The target is the endoribonuclease YbeY from a Parcubacteria group bacterium. The site is a largely helical surface with loops along its edge, and the binder is a 119-residue nanobody. All structures and binding outcomes here come from computation, not measurement.

Target sequence: MIRVIVRSKYRKYEKLEKEVRKAARAALGFLGKDNVSVEVNLVGNGEIKNLNRKFRKKNKVANVLSFSEPTGFPHPESRLCLLGEIYLAPDRVRAEGEELGRLAVHGVLHLLGFSHSREGDKMKMEKLEEKING

Starting nanobody: QVKLQESGGGLVQPGGSLRLSCASSVPISSIDVMGWYRQAPGKQRELVAGISSDGMTAYADSVKGRFTISRDDAKNTVFLQMNSLTTEDTAVYYCNALYFAKGSVRIYWGQGTQVTVSS

Modelled complex:
Amino acid sequence: MIRVIVRSKYRKYEKLEKEVRKAARAALGFLGKDNVSVEVNLVGNGEIKNLNRKFRKKNKVANVLSFSEPTGFPHPESRLCLLGEIYLAPDRVRAEGEELGRLAVHGVLHLLGFSHSREGDKMKMEKLEEKING
Amino acid sequence: QVKLQESGGGLVQPGGSLRLSCASSVPISSIDVMGWYRQAPGKQRELVAGISSDGMTAYADSVKGRFTISRDDAKNTVFLQMNSLTTEDTAVYYCNALYFAKGSVRIYWGQGTQVTVSS
Repeated sequence: MIRVIVRSKYRKYEKLEKEVRKAARAALGFLGKDNVSVEVNLVGNGEIKNLNRKFRKKNKVANVLSFSEPTGFPHPESRLCLLGEIYLAPDRVRAEGEELGRLAVHGVLHLLGFSHSREGDKMKMEKLEEKING
Repeated sequence: QVKLQESGGGLVQPGGSLRLSCASSVPISSIDVMGWYRQAPGKQRELVAGISSDGMTAYADSVKGRFTISRDDAKNTVFLQMNSLTTEDTAVYYCNALYFAKGSVRIYWGQGTQVTVSS
């Protein structure tokens, strides 16, 4: 079972919840997750800017932020493992010409530990070196 | 429509290596996540590795340290380097892609390539 709970800080975002829920659920399924729960919060530019400053040390409005649940901590009486929380700023996403569901997918990738690996970073650097040296 | 074509499968001895390729009919920079799945006979299909459009990766625990996923945007190709192969890695390997556009998620699959690890 995959549970995606979408909450809107403001009523104007409630119409966006279905798209966000579908996108996040599809990404979790695509990545082989089962028995998991994810919370997605639709918030304003001011709130996500404050979160970005507090937790990422960046003084700007973000379009998406993800906060993973600490691994190894069981949730009593829950059958689902809470992966963490995603914050999306719909007004910022629209202003950038992006699609909200696409940013929801990106938020899921971060929750699932997608990262720039040493091998991935090495491959990018090797291609740049080849282009420069070739 | 996104079409995916796997190649590079075959027969290999335990301890050997193979490199799988997945060519895309569209620029892979436009695909949000690409990945490799595998399915052994009688088993459920399982995720092996995934790579995002900006190069982030994740791996199944069973292949960490042995397999490496990578991408070459100029060739529209994603690769899976498989080292230290064992008979447990014998499966059909499928490339897949998750593409988000206009409020929806679309998922595409390749037809698969056989990897057989046998003495």

Numbering runs sequentially along each chain, not by an antibody scheme. On the target, one helix contributes A23, A26, A27, F30 and L31, and another contributes R102, V105, H106, L109 and H110, followed by a loop at F114 to S117. Substitutions are always in the binder, and each trial is compared with the reference, meaning the best design so far.

Trial 1 is M56Y. This CDR2 methionine lies against target L109, H110, F114, S115 and H116. M56Y on the target: probable impairment, and a large one. The variant has no reliable pose, so its contacts are unknown. A flexible methionine can follow an uneven surface, which a broad, rigid ring plausibly cannot do here.

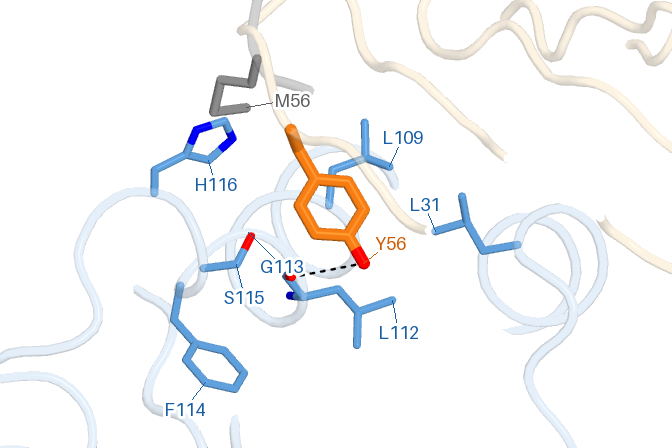
M56Y near target L109, F114, S115 and H116, with the old side chain in gray, the new one in orange and target residues in blue. Dashes in these pictures mark polar contacts in a single prediction; a bond that most other predictions lack is treated as absent in the text.

Trial 2 pairs G55Y with T57I in CDR2. G55 only grazes target S115, H116 and K124, while T57 makes a backbone-to-backbone hydrogen bond with S115. This binder is predicted to bind about as strongly as the reference, which stays. Y55 reaches target G120, M123 and K124, binder D73 gains a salt bridge to K127, and I57 keeps the backbone bond. However, binder Y37 loses its hydrogen bond to target G32, and binder L47 leaves L31. The gains on one side may simply cancel the losses on the other.

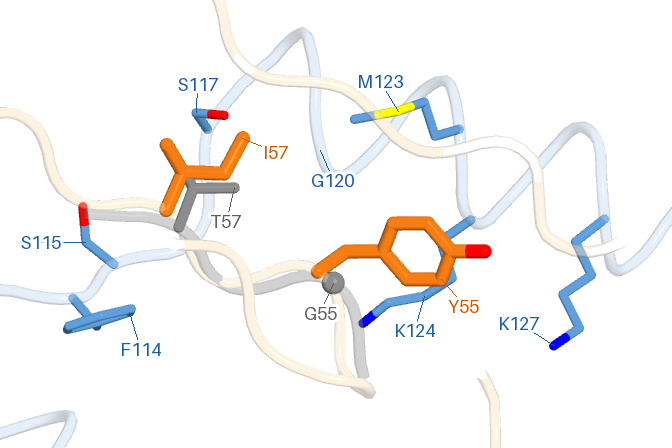
G55Y and T57I beside target S115, G120, M123, K124 and K127.

Trial 3 combines G50E in CDR2 with N96Y in CDR3. G50 is in marginal contact with target F114, and N96 rests on target F30. The pair yields a binder expected to grip the target far less firmly than the reference. No dependable pose emerges. A charge buried beside hydrophobic residues could be responsible, as could a ring crowding F30.

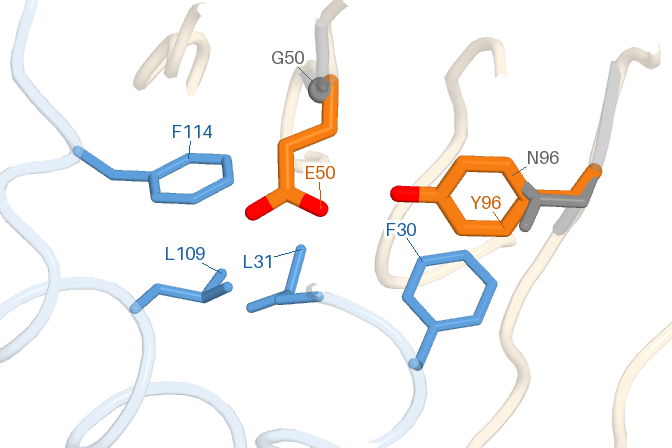
G50E and N96Y, laid onto the earlier design's pose, near target F30, L31, L109 and F114.

Trial 4 makes D54E and A58S, both in CDR2. D54 brushes target H106, H116 and K124, and A58 sits against F114. If both are introduced, the predicted verdict for binding is severe impairment. The complex cannot be modelled with confidence, so contacts offer no explanation. A hydroxyl may be unwelcome beside F114, or the longer acid may fit poorly.

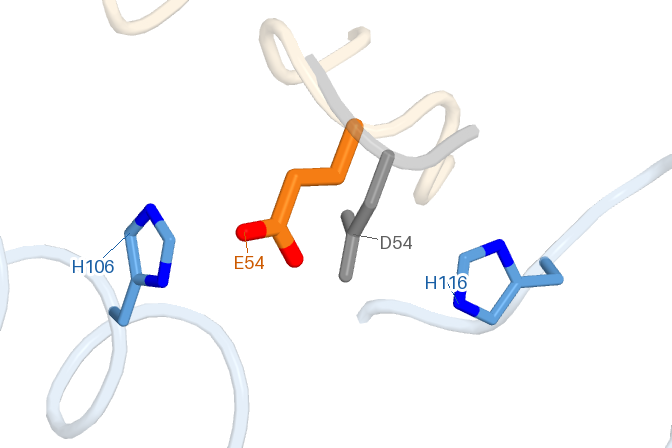
D54E near target H106 and H116.

Trial 5 tries N96W and L98V in CDR3. Both original residues touch target F30, and L98 also meets target A27 and V105. These two on the target: probable impairment, by a wide margin. The pose is again uncertain. Tryptophan adds considerable bulk while valine shortens the reach toward the helices, and either could spoil the fit around F30.

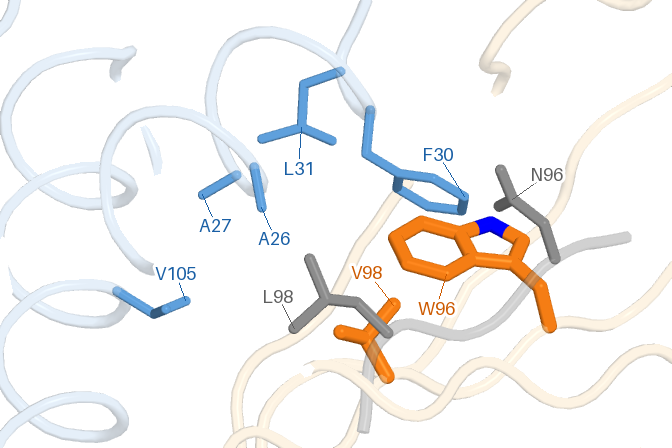
N96W and L98V facing target A26, A27, F30, L31 and V105.

Trial 6 takes L98Y with I107V. L98 occupies the patch formed by target A27, F30 and V105, and I107, also in CDR3, leans on F30. The resulting binder is predicted to bind much more weakly than the reference. There is no trustworthy pose to inspect. Tyrosine may be too large for the leucine's space, though trimming I107 could also cost packing.

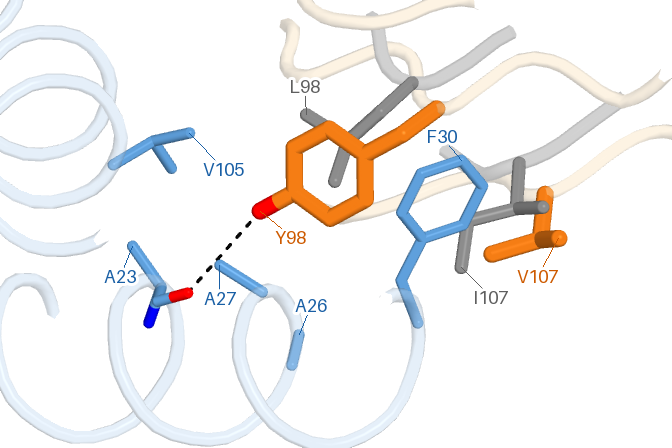
L98Y and I107V near target A23, A26, A27, F30 and V105.

Trial 7 is L98T alone, replacing the leucine that contacts target A27, F30 and V105. It yields a binder whose modelled grip is far weaker than that of the reference. Although no pose is convincing, the effect belongs to a single substitution. Threonine is shorter, beta-branched and partly polar. Together with the valine and tyrosine variants, this suggests that the patch needs something close to leucine's shape and hydrophobicity.

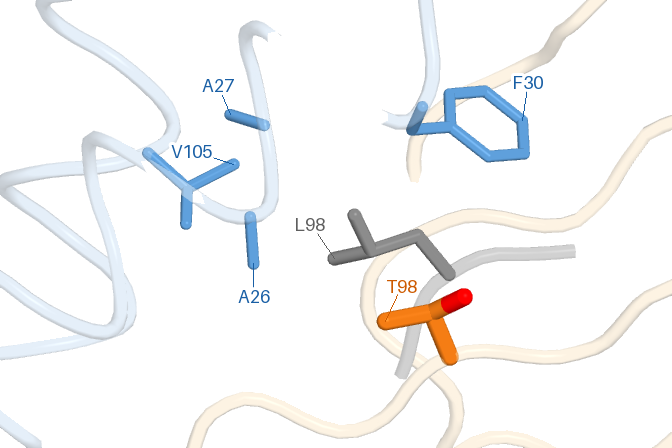
L98T opposite target A26, A27, F30 and V105.

Trial 8 joins M56L to F100D. M56 covers target L109, H110 and F114 to H116, while F100 in CDR3 contacts target A23, E99, G101 and R102. With both introduced, the computed verdict is impairment. The binder's placement is unresolved. Aspartate gives up a hydrophobic ring and brings negative charge near E99, which looks unfavorable, but branching at position 56 could contribute too.

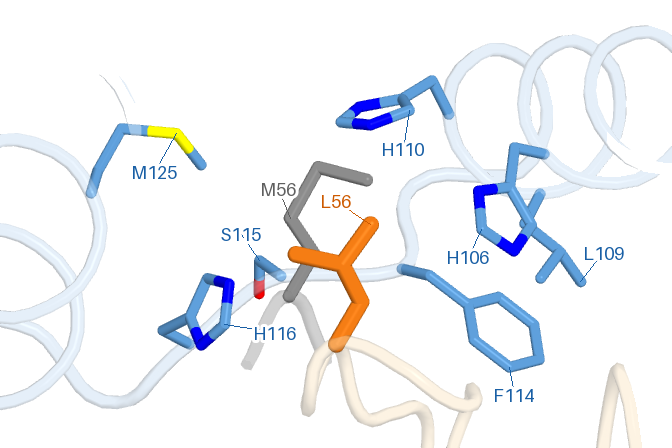
M56L near target L109, H110, F114, S115 and H116.

Trial 9 makes V33I in CDR1 and A58G in CDR2. V33 touches target F30 and L109, and A58 touches F114. This pair on the target: probable improvement, and it becomes the reference. I33 keeps the valine's partners and adds target L31 and V105, while G58 now only skims F114. Binder L98 loses target A27, binder V105 loses A23, and binder G103 loses its backbone hydrogen bond to E99. Better filling of the hydrophobic space between the helices is a reasonable explanation, although neither substitution is tested alone.

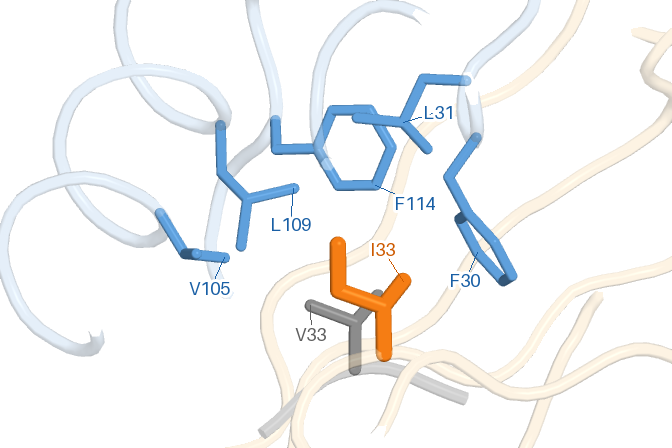
V33I among target F30, L31, V105, L109 and F114.

Trial 10 is A101R, at a CDR3 position that has only slight contact with target E99. This binder is predicted to bind more strongly than the reference and replaces it, adding R101 to I33 and G58. The arginine also hardly touches E99, so the contacts do not explain the gain. Longer-range attraction to the glutamate is possible, but no salt bridge appears.

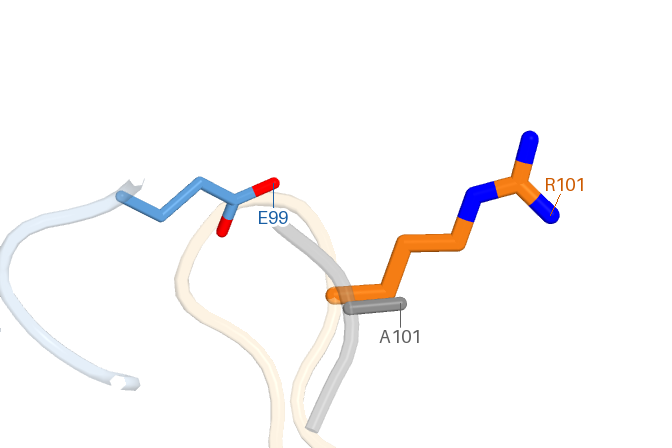
A101R near target E99.

Trial 11 combines T57W in CDR2 with A97Y in CDR3. T57 holds the backbone hydrogen bond to target S115, and A97 grazes F30. They yield a binder expected to hold the target much less firmly than the reference. Yet W57 retains the bond, Y97 remains marginal to F30, and binder D54 gains a hydrogen bond to target H106. The contacts leave the loss unexplained, though two large rings might strain the nanobody's own structure.

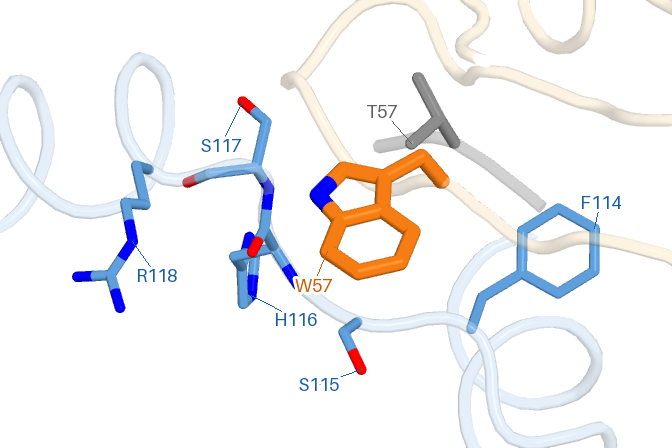
T57W alongside target F114, S115, H116, S117 and R118.

Trial 12 pairs S52G in CDR2 with S104E in CDR3. S52 lightly touches target L109, and S104 has no consistent target contact. If these are introduced, the predicted verdict is improvement, so both are carried into the new reference. G52 stays at the fringe of L109, E104 comes just within reach of target K22, and binder I33 adds target A27. Removing the serine side chain may let the binder settle closer, or the glutamate may complement K22. The two effects cannot be separated.

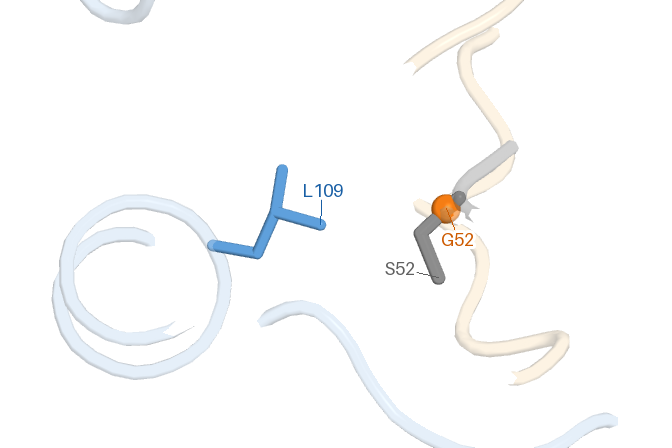
S52G next to target L109.

Trial 13 is G52N, changing the glycine that just brushes target L109. G52N on the target: probable impairment, so glycine stays. N52 does pack against L109, and binder S53 gains a hydrogen bond to target R102. But binder D32 loses its packing against R102, and T57 loses a hydrogen bond to the backbone of target S115. The larger side chain seems to shift its neighbors, making its own added contact a poor trade.

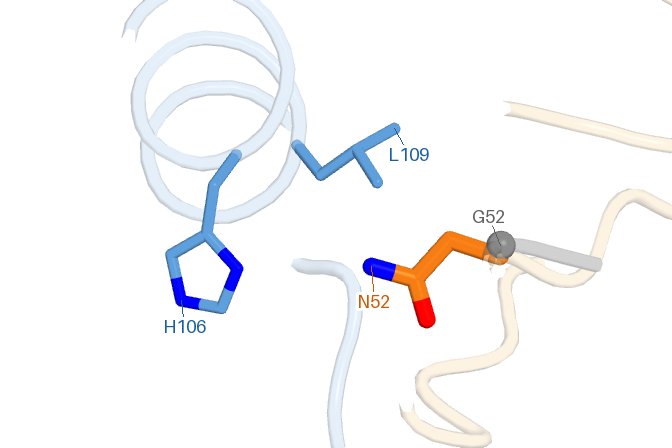
G52N near target H106 and L109.

Trial 14 is F100I. In the current reference, the ring contacts target E19, A23, E99, G101 and R102. This binder is computed to bind about as strongly as the reference, and F100 is kept. I100 gives up E19 and E99 but picks up target V105. Backbone hydrogen bonds also form from binder S30 to target R102 and from binder G103 to E99. Hydrophobic bulk apparently suffices here without an aromatic ring.

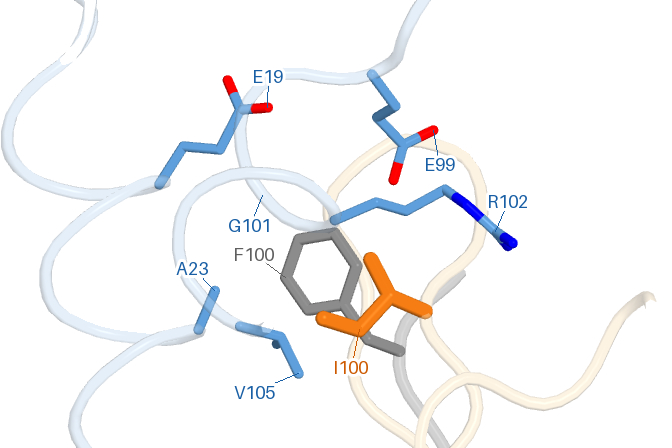
F100I among target E19, A23, E99, G101, R102 and V105.

Trial 15 is S30L, at a CDR1 serine on the margin of target R102. It yields a binder predicted to grip about as firmly as the reference, so it is not adopted. L30 is equally peripheral, although binder G103 gains a backbone hydrogen bond to target E99. The leucine probably finds little surface to bury.

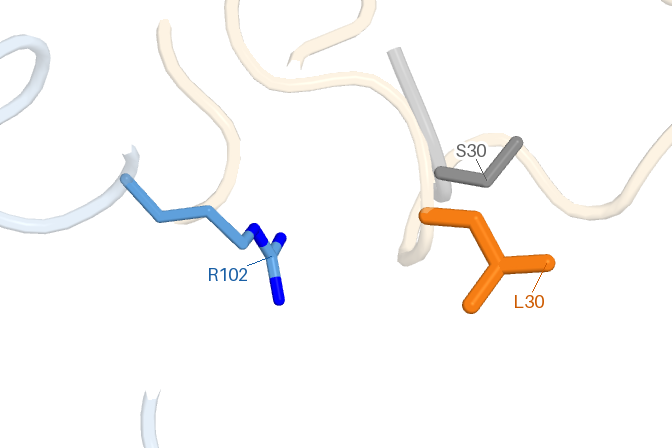
S30L near target R102.

The best design overall comes from trial 12 and carries V33I, S52G, A58G, A101R and S104E. It is predicted to bind far better than the starting nanobody, with a confidently modelled interface.

Final sequence: QVKLQESGGGLVQPGGSLRLSCASSVPISSIDIMGWYRQAPGKQRELVAGIGSDGMTGYADSVKGRFTISRDDAKNTVFLQMNSLTTEDTAVYYCNALYFRKGEVRIYWGQGTQVTVSS

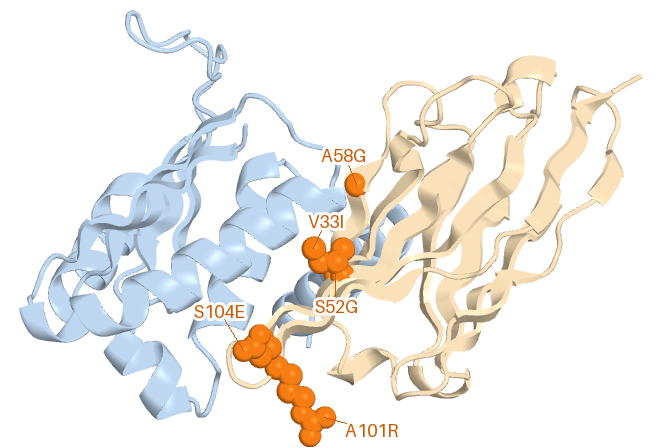
The final complex, with the target in pale blue, the binder in pale orange and the side chains that differ from the start as orange spheres.

For this target, the predictions favor closely fitted hydrophobic packing around its F30 and neighboring helix residues. Binder I33 spans the space from target A27, F30 and L31 to V105 and L109. Binder N96, L98 and I107 surround F30, with leucine preferred at 98, and framework L47 covers L31. Binder position 56 favors methionine against target H110 and F114 to H116, while position 100 accepts either phenylalanine or isoleucine.

Polar contacts frame that core in the model: binder D32 forms a salt bridge with target R102, binder T57 hydrogen-bonds to the S115 backbone, and binder Y37 to the backbone of F30 and G32. Arginine is favored at binder 101. The glycines at 52 and 58 and the glutamate at 104 belong to the best design, though each arrived with another substitution.

The predictions argue against tyrosine at 56, threonine at 98 and asparagine in place of glycine at 52. Large rings at 96 to 98, glutamate at 50 and aspartate at 100 are also suspect, but only on the evidence of paired substitutions. Extra bulk at the rim, as at binder 30 and 55, brings no predicted gain in the variants tried.